# Reshaping a nanobody against a TetR-family regulator

The target's only cysteine sat near the start of a helix, just beyond a loop carrying a pair of aspartates. Around it lay a site that mixed nonpolar helical surface with charged side chains. The target was a TetR-family transcriptional regulator from Junduvirus, possibly just one domain of it, and the binder was a 112-residue nanobody. All structures and binding effects described here came from computation, and none was measured in a laboratory.

Target sequence: MTPVSYTNLNKLLLIRDIQDIAKTYINDDRSCRWIWKNKIADVYHIGYVTFMNYISVPSINAKIDEAIAKRESLNTKFKY

Starting nanobody: EVQLVESGGGLVQAGGSLRLSCVASGISDYRHSGAWYRQPPGNERDWVATIGERGTDYADSVKGRFTVSRDNAKNTLYLQMNSLEPEDTATYYCWDLSRSIWGQGTLVTVSS

A model of the two together, with the target as the first chain:
Amino acid sequence: MTPVSYTNLNKLLLIRDIQDIAKTYINDDRSCRWIWKNKIADVYHIGYVTFMNYISVPSINAKIDEAIAKRESLNTKFKY
Amino acid sequence: EVQLVESGGGLVQAGGSLRLSCVASGISDYRHSGAWYRQPPGNERDWVATIGERGTDYADSVKGRFTVSRDNAKNTLYLQMNSLEPEDTATYYCWDLSRSIWGQGTLVTVSS
Repeated sequence: MTPVSYTNLNKLLLIRDIQDIAKTYINDDRSCRWIWKNKIADVYHIGYVTFMNYISVPSINAKIDEAIAKRESLNTKFKY
Repeated sequence: EVQLVESGGGLVQAGGSLRLSCVASGISDYRHSGAWYRQPPGNERDWVATIGERGTDYADSVKGRFTVSRDNAKNTLYLQMNSLEPEDTATYYCWDLSRSIWGQGTLVTVSS
């Protein structure tokens, strides 16, 4: 399992936000392209393919928890 | 409890065709959203096609060659792949958007 870096935490949080938006609008007769065009593109400035790849990332909360734990470990090791 | 099982992969020559199937178990209404992704060797998983209630959508690299469809009576998604190229070599996965679950994958190898 590849460790998650500090910069990856910000990306993981963005991915989770986008997943939450997609979950909100799915199952209301809306296509993934409709959700992207109407809720995502102008706010997050990502393309449709990137959107489709982000909403499919598995275990996003576990990945975020791991990234937070790693960030805290690094801060402890590099006290200034 | 929901499972997705892909099948239909194999070895095929360039220019050939394959039809992949994704059978869902534990789902009684597999009609809202389904998608196909692929993972080429040594690369990340990439979106290929989506089928929803309002229609289908395709990545540019497969438009005109691949067709996604479904049979709600069988709880099955299909990916018809025509005019296959070596660049289509990958493990193909189906994904259920509503439940965020993956199948195990089926390997497609396209030889030149």

Residues are numbered sequentially along each chain, without an antibody numbering scheme.

At the start, the nanobody's framework supplied much of the interface. Its Tyr37 lay against target Met52 and Ser56, its Trp47 covered target Tyr48, Val49 and Met52, and its Trp102 met target Ser56. In the binding loops, CDR2's Asp57 formed a salt bridge with target Arg33, while CDR3's Trp95 and Leu97 both touched target Ile55. Each design mutated the running best, initially this starting nanobody, and was compared with it.

## His32Gln + Leu97Tyr

The His32Gln + Leu97Tyr design ranked worse than the starting nanobody. In CDR1, His32 had only grazed target Asn27, while Leu97 had rested against target Ile26 and Ile55. The mutant could not be placed on the target with confidence, so there were no new contacts to interpret. Tyrosine's hydroxyl may have suited those nonpolar neighbours poorly, but its effect could not be separated from that of Gln32. Neither mutation was kept.

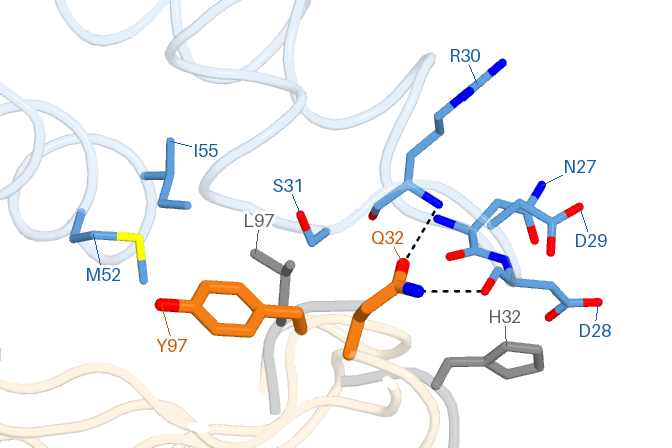
Leu97Tyr and His32Gln near target Asn27, Met52 and Ile55, with old side chains in gray, new ones in orange and target residues in blue. Here and below, any dashes link polar atoms that lie close in one sampled model; the description keeps to bonds found in a majority of the models.

## His32Lys + Asp57Asn

With His32Lys + Asp57Asn, the nanobody was less likely to bind, by the model. Again no reliable pose emerged. Asp57 had paired with target Arg33 and leaned on target Tyr48. Asparagine has nearly the same shape but no charge, so losing the salt bridge was a plausible cause, although Lys32 may also have contributed. The starting nanobody remained the running best.

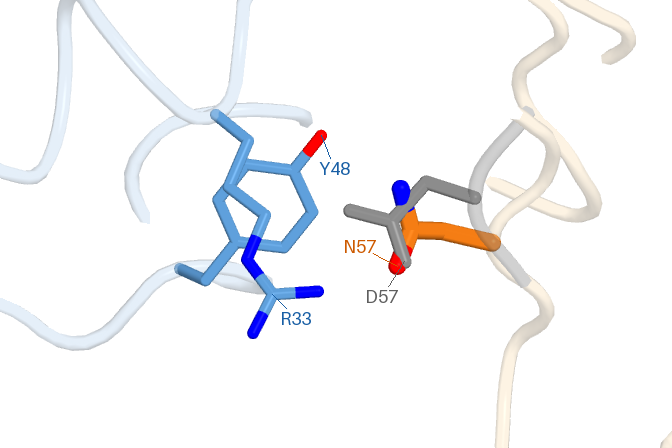
Asp57Asn beside target Arg33 and Tyr48.

## Ser33Asn + Leu97Phe + Ser98Lys

Predicted affinity rose with Ser33Asn + Leu97Phe + Ser98Lys. In CDR1, Ser33 had made no lasting contact, whereas the longer Asn33 hydrogen-bonded to the backbone of target Arg30 and touched target Cys32. Phe97 kept leucine's partners, target Ile26 and Ile55, and extended to Ala22, Cys32 and Ile35, a nonpolar patch suited to a broad ring. Lys98 settled against target Ile26, which serine had merely brushed, and formed a salt bridge with target Asp28. Any of these could have helped, and all three mutations entered the running best.

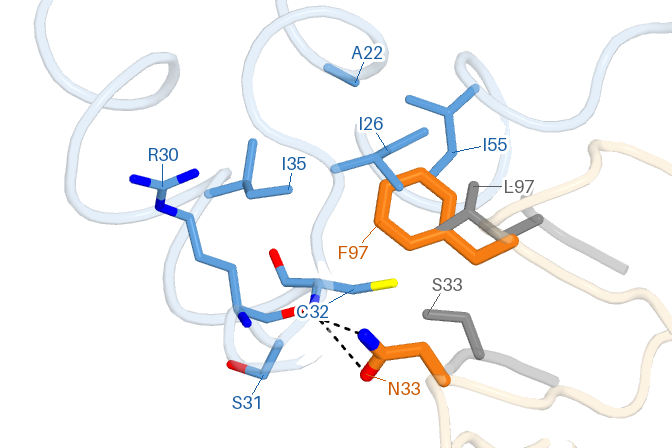
Leu97Phe and Ser33Asn among target Ala22, Ile26, Arg30, Cys32, Ile35 and Ile55.

## Glu53Tyr + Asp57Glu

Glu53Tyr + Asp57Glu left the ranking about where it was. Position 53, in CDR2, only skimmed target Asp28 with either side chain. Glu57 preserved the salt bridge to target Arg33 and a hydrogen bond that Asp57 had by then made to target Tyr48. This suggested that the position could accept a longer side chain if the carboxylate stayed. The running best was unchanged.

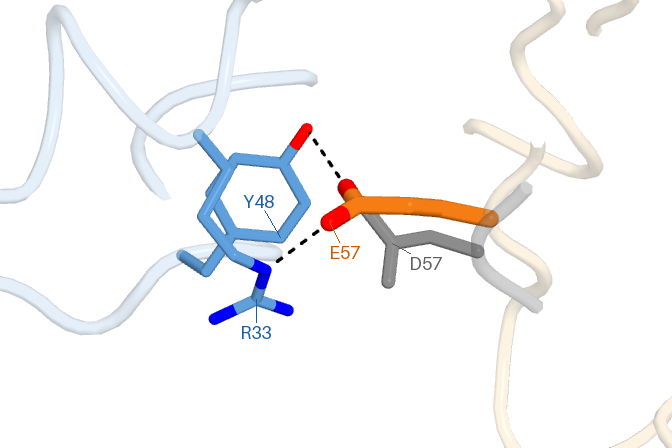
Asp57Glu with target Arg33 and Tyr48.

## Glu53Lys + Arg99Ser

The Glu53Lys + Arg99Ser design was expected to be a stronger binder. Glu53 had placed a negative charge beside the target's acidic loop, and Lys53 instead formed a salt bridge with target Asp29. Position 99, in CDR3, had no steady contact before or after. Elsewhere, the nanobody's Trp102 gained a hydrogen bond to the backbone of target Ser56, while its Asp57 lost the one to target Tyr48. Charge reversal was the most visible explanation, though it was not tested alone. Both mutations were carried forward.

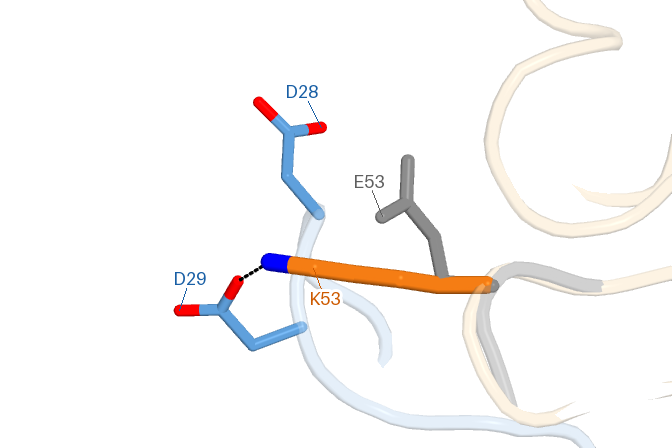
Glu53Lys next to target Asp28 and Asp29.

## Gly52Asp + Gly55Ser + Ser100Gln

Gly52Asp + Gly55Ser + Ser100Gln ranked better than the running best. Neither CDR2 glycine had held a contact. Asp52 now met target Ser31, while Ser55 still made no steady contact. In CDR3, the longer Gln100 lay against target Lys23, which serine had scarcely reached. The added contact may have helped, as might a stiffer loop with fewer glycines. This design became the running best.

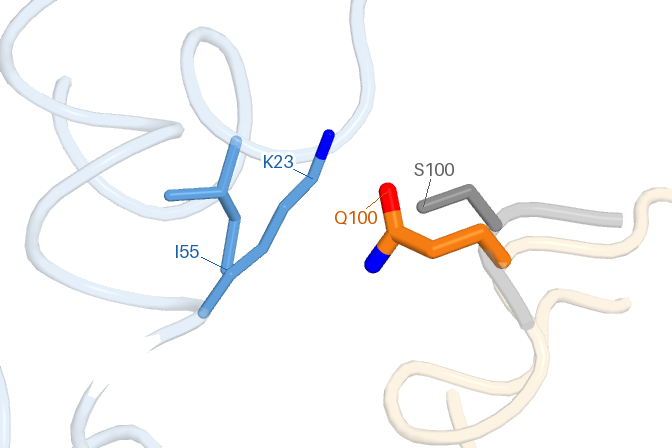
Ser100Gln with target Lys23 and Ile55.

## Arg54Ile + Asp57Trp + Phe97Ile

Predicted affinity fell sharply with Arg54Ile + Asp57Trp + Phe97Ile. CDR2 position 54 had no stable partner in either form. Trp57 touched target Arg33 but gave up the salt bridge and the contact with target Tyr48. Ile97 reached target Ile26 and Cys32, losing Ala22, Ile35 and Ile55. Hydrogen bonds also vanished from the nanobody's His32 to target Asp28, and from its Tyr37 and Trp102 to target Ser56. Losses this widespread suggested that the whole interface had loosened, and the design was dropped.

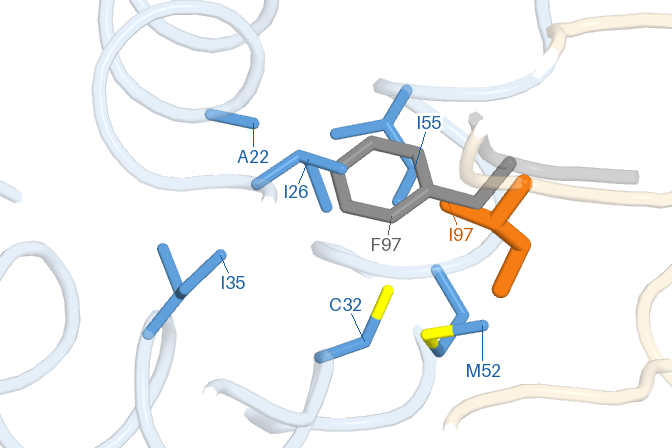
Phe97Ile among target Ala22, Ile26, Cys32, Ile35 and Ile55.

## His32Met + Asn33Asp + Phe97Ser

His32Met + Asn33Asp + Phe97Ser gave what was expected to be a weaker binder. Met32 lost histidine's hydrogen bond to target Asp28. Asp33 only grazed target Arg30, whereas Asn33 had bonded to the backbone of both Arg30 and Cys32. Aspartate lacks the amide hydrogens that asparagine can donate, which could explain that difference. The small, polar Ser97 left the nonpolar patch almost untouched. Every mutation removed contacts, so none could be singled out, and none was kept.

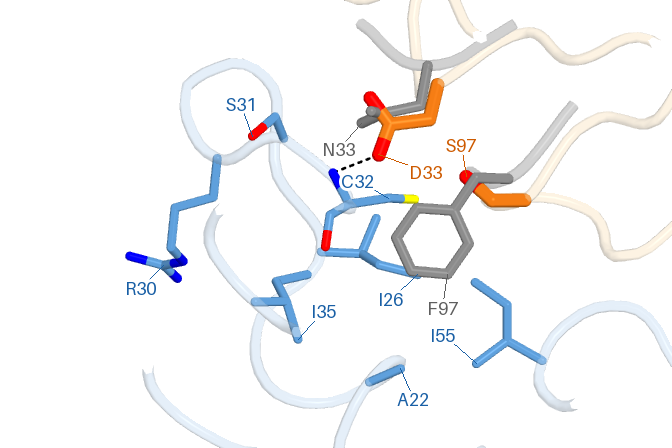
Phe97Ser and Asn33Asp near target Ile26, Arg30, Cys32 and Ile35.

## Asn33Gly + Lys53Ile

By the model, Asn33Gly + Lys53Ile made binding less likely. Gly33 had no side chain to reach the backbone of target Arg30 and Cys32, and the uncharged Ile53 could not pair with target Asp29. Neither kept a steady contact. The result fitted a role for these polar interactions without showing which mattered more, and the running best stood.

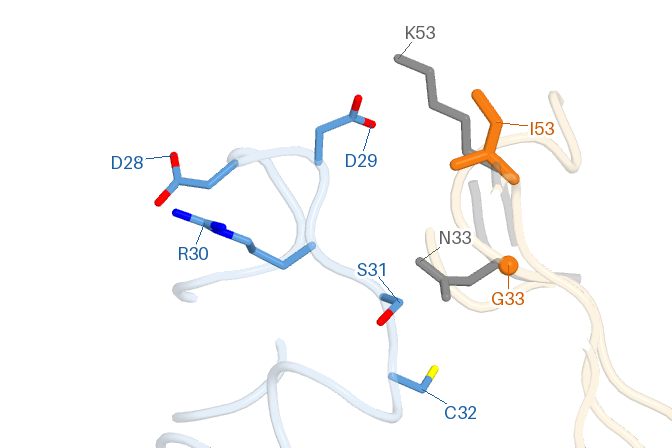
Asn33Gly and Lys53Ile along the target stretch from Asp28 to Cys32.

## Gly34Met + Thr50Val

Predicted affinity rose for Gly34Met + Thr50Val. In CDR2, Thr50 had been only marginally in touch with target Tyr48 and Met52. Valine exchanges threonine's hydroxyl for a methyl group, and Val50 nestled against the nonpolar target Met52. CDR1 position 34 made no steady contact as glycine or methionine, so any effect there was probably indirect. The nanobody's Asp57 regained its hydrogen bond to target Tyr48, while its Phe97 lost touch with target Cys32. Both mutations joined the running best.

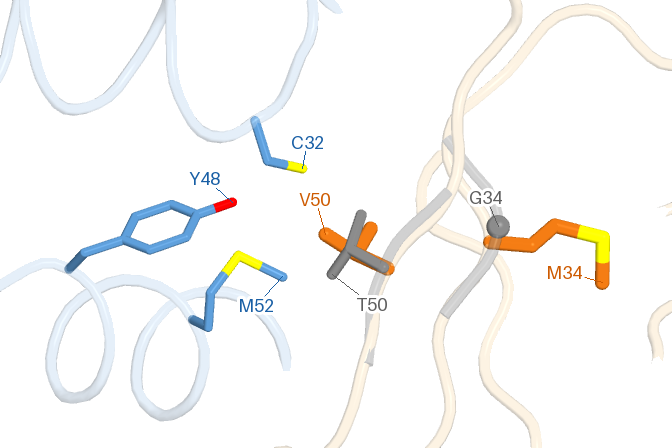
Thr50Val and Gly34Met with target Cys32, Tyr48 and Met52.

## Asn33Trp + Lys53His + Trp95Tyr

The Asn33Trp + Lys53His + Trp95Tyr design ranked worse. Trp33 kept a backbone hydrogen bond to target Arg30, lost the one to Cys32, and spread onto target Ala22, Ile35 and Ile55. His53 rested on target Asp29, which Lys53 by then only brushed. Tyr95 retained target Ser56 but lost Ile55. Meanwhile, the nanobody's Phe97, Asp57 and Gln100 lost packing against target Ala22, Arg33 and Lys23, respectively. Trp33 may have competed for space that Phe97 already used. The design was set aside.

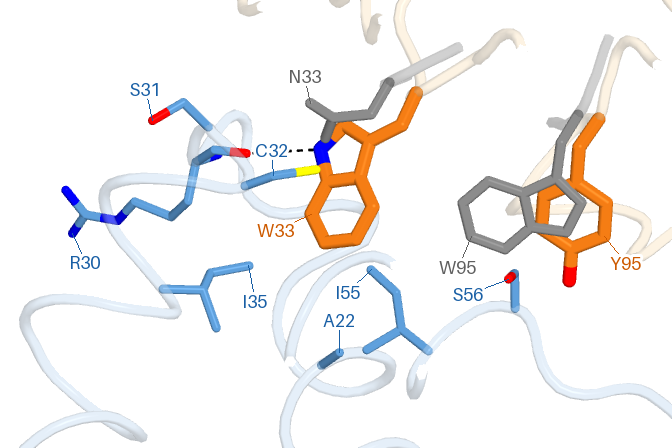
Asn33Trp and Trp95Tyr near target Ala22, Arg30, Cys32, Ile55 and Ser56.

## Asn33Lys + Asp57Asn + Gln100Leu

Asn33Lys + Asp57Asn + Gln100Leu was far less likely to bind, by the model. No trustworthy pose was found. The replaced residues had supplied backbone bonds to target Arg30 and Cys32, the salt bridge to target Arg33, and contact with target Lys23. Asn57 had now appeared in two unplaceable designs, though always with other mutations. Nothing was carried forward.

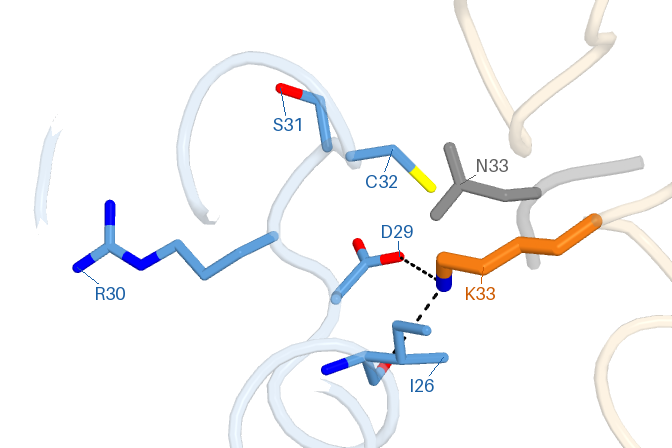
Asn33Lys near target Asp29, Arg30, Ser31 and Cys32.

## Arg31Lys + Asp52Gln + Phe97Asp

Arg31Lys + Asp52Gln + Phe97Asp lowered predicted affinity. In CDR1, Lys31 grazed target Asp28, where arginine had made no steady contact. Gln52 kept target Ser31 and bonded to the backbone of target Arg30 and Cys32, but the nanobody's Asn33 lost those same bonds, so this looked like an exchange with little gain. Asp97 abandoned target Ala22 and Ile35 and hardly reached Ile26. A charge facing that nonpolar patch was a likely liability. The running best was retained.

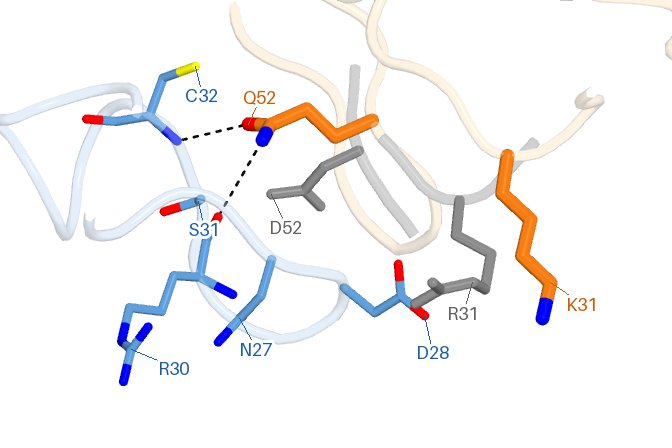
Asp52Gln and Arg31Lys beside target Asp28, Arg30, Ser31 and Cys32.

## Asp52Thr + Asp57Trp

The Asp52Thr + Asp57Trp design was expected to be a much weaker binder. Thr52 touched target Ser31 just as aspartate had. Trp57 still met target Arg33, but without the salt bridge or any hold on target Tyr48. The nanobody's Tyr37 lost its hydrogen bond to target Ser56, although its Phe97 regained target Cys32. With position 52's contact preserved, the contacts pointed mainly to Trp57, without proving it. Both mutations were discarded.

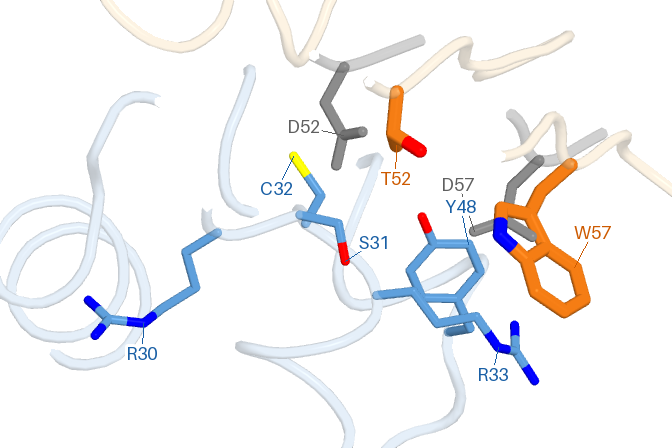
Asp57Trp and Asp52Thr with target Ser31, Arg33 and Tyr48.

## Asn33Ser + Gln100Lys

Asn33Ser + Gln100Lys ranked below the running best. The shorter Ser33 lost the bonds to the target backbone and only skimmed target Cys32. Lys100 made little contact with target Lys23, perhaps because like charges repel. Among other shifts, the nanobody's Asp52 gained a backbone bond to target Cys32, while its Trp95 and Phe97 slipped off target Ile55 and Ala22, respectively. Neither mutation was adopted.

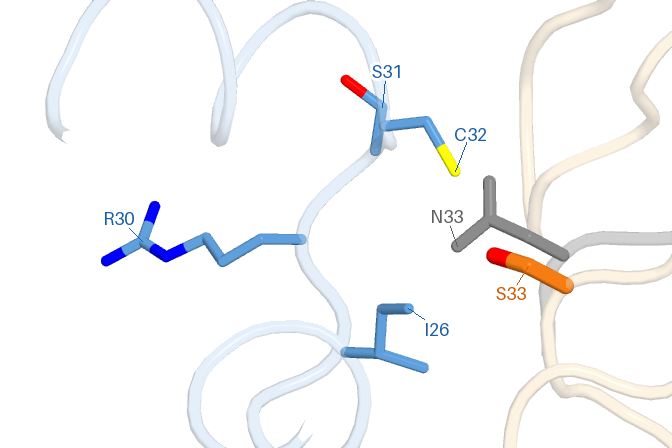
Asn33Ser near target Arg30, Ser31 and Cys32.

## Asp57Glu + Phe97Met

Predicted affinity was essentially unchanged by Asp57Glu + Phe97Met. Glu57 reproduced aspartate's interactions with target Arg33 and Tyr48. Met97 kept target Ala22 and traded Ile26 and Ile35 for Cys32. A long, flexible, nonpolar side chain apparently could stand in for the ring, but the running best stayed in place.

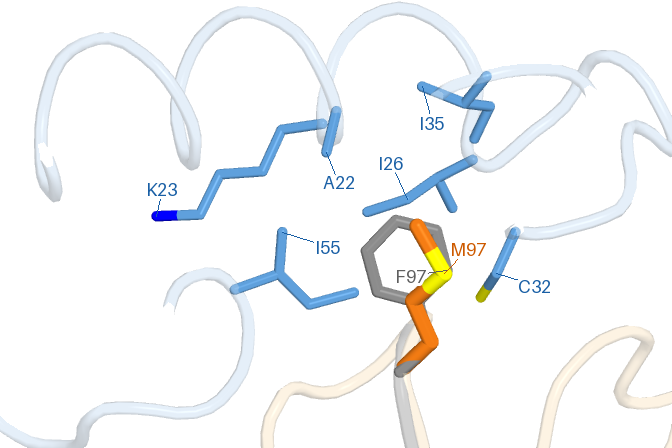
Phe97Met among target Ala22, Ile26, Cys32 and Ile35.

## The final design

The best design overall was the one reached with Gly34Met + Thr50Val. It also carried Ser33Asn + Gly52Asp + Glu53Lys + Gly55Ser + Leu97Phe + Ser98Lys + Arg99Ser + Ser100Gln. It ranked far better than the start, and its interface was predicted with confidence. In that structure the nanobody's Arg54, rather than Lys53, paired with target Asp29, and its Lys98 touched target Ile26 without the earlier salt bridge.

Final nanobody: EVQLVESGGGLVQAGGSLRLSCVASGISDYRHNMAWYRQPPGNERDWVAVIDKRSTDYADSVKGRFTVSRDNAKNTLYLQMNSLEPEDTATYYCWDFKSQIWGQGTLVTVSS

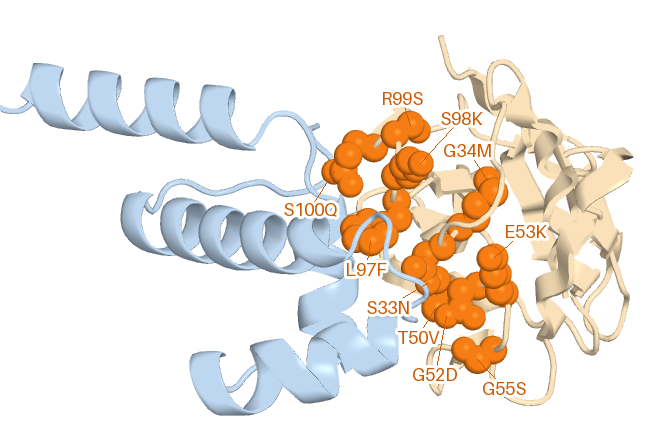
The whole final complex, with the target in pale blue, the nanobody in pale orange and side chains that differ from the start as orange spheres.

## What this target wants from a binder

Because mutations always came in groups, each preference remained an inference. The predictions most consistently favored an acid at nanobody position 57, either aspartate or glutamate, facing target Arg33 and Tyr48. At position 97 they favored phenylalanine or methionine against the nonpolar patch around target Ala22. At position 33 they favored asparagine, whose amide reached the backbone of target Arg30 and Cys32.

The nanobody's Tyr37, Trp47, Trp95 and Trp102 formed an aromatic base over the target surface from Tyr48 to Ser56, although only Trp95 was ever varied. More tentatively, the predictions favored valine at position 50 against target Met52, glutamine at position 100 beside target Lys23, and positive charge near target Asp28 and Asp29.

The predictions disfavored designs that removed the charge at nanobody position 57, put a polar residue or isoleucine at 97, or replaced Asn33, even with a larger residue that covered more of the target.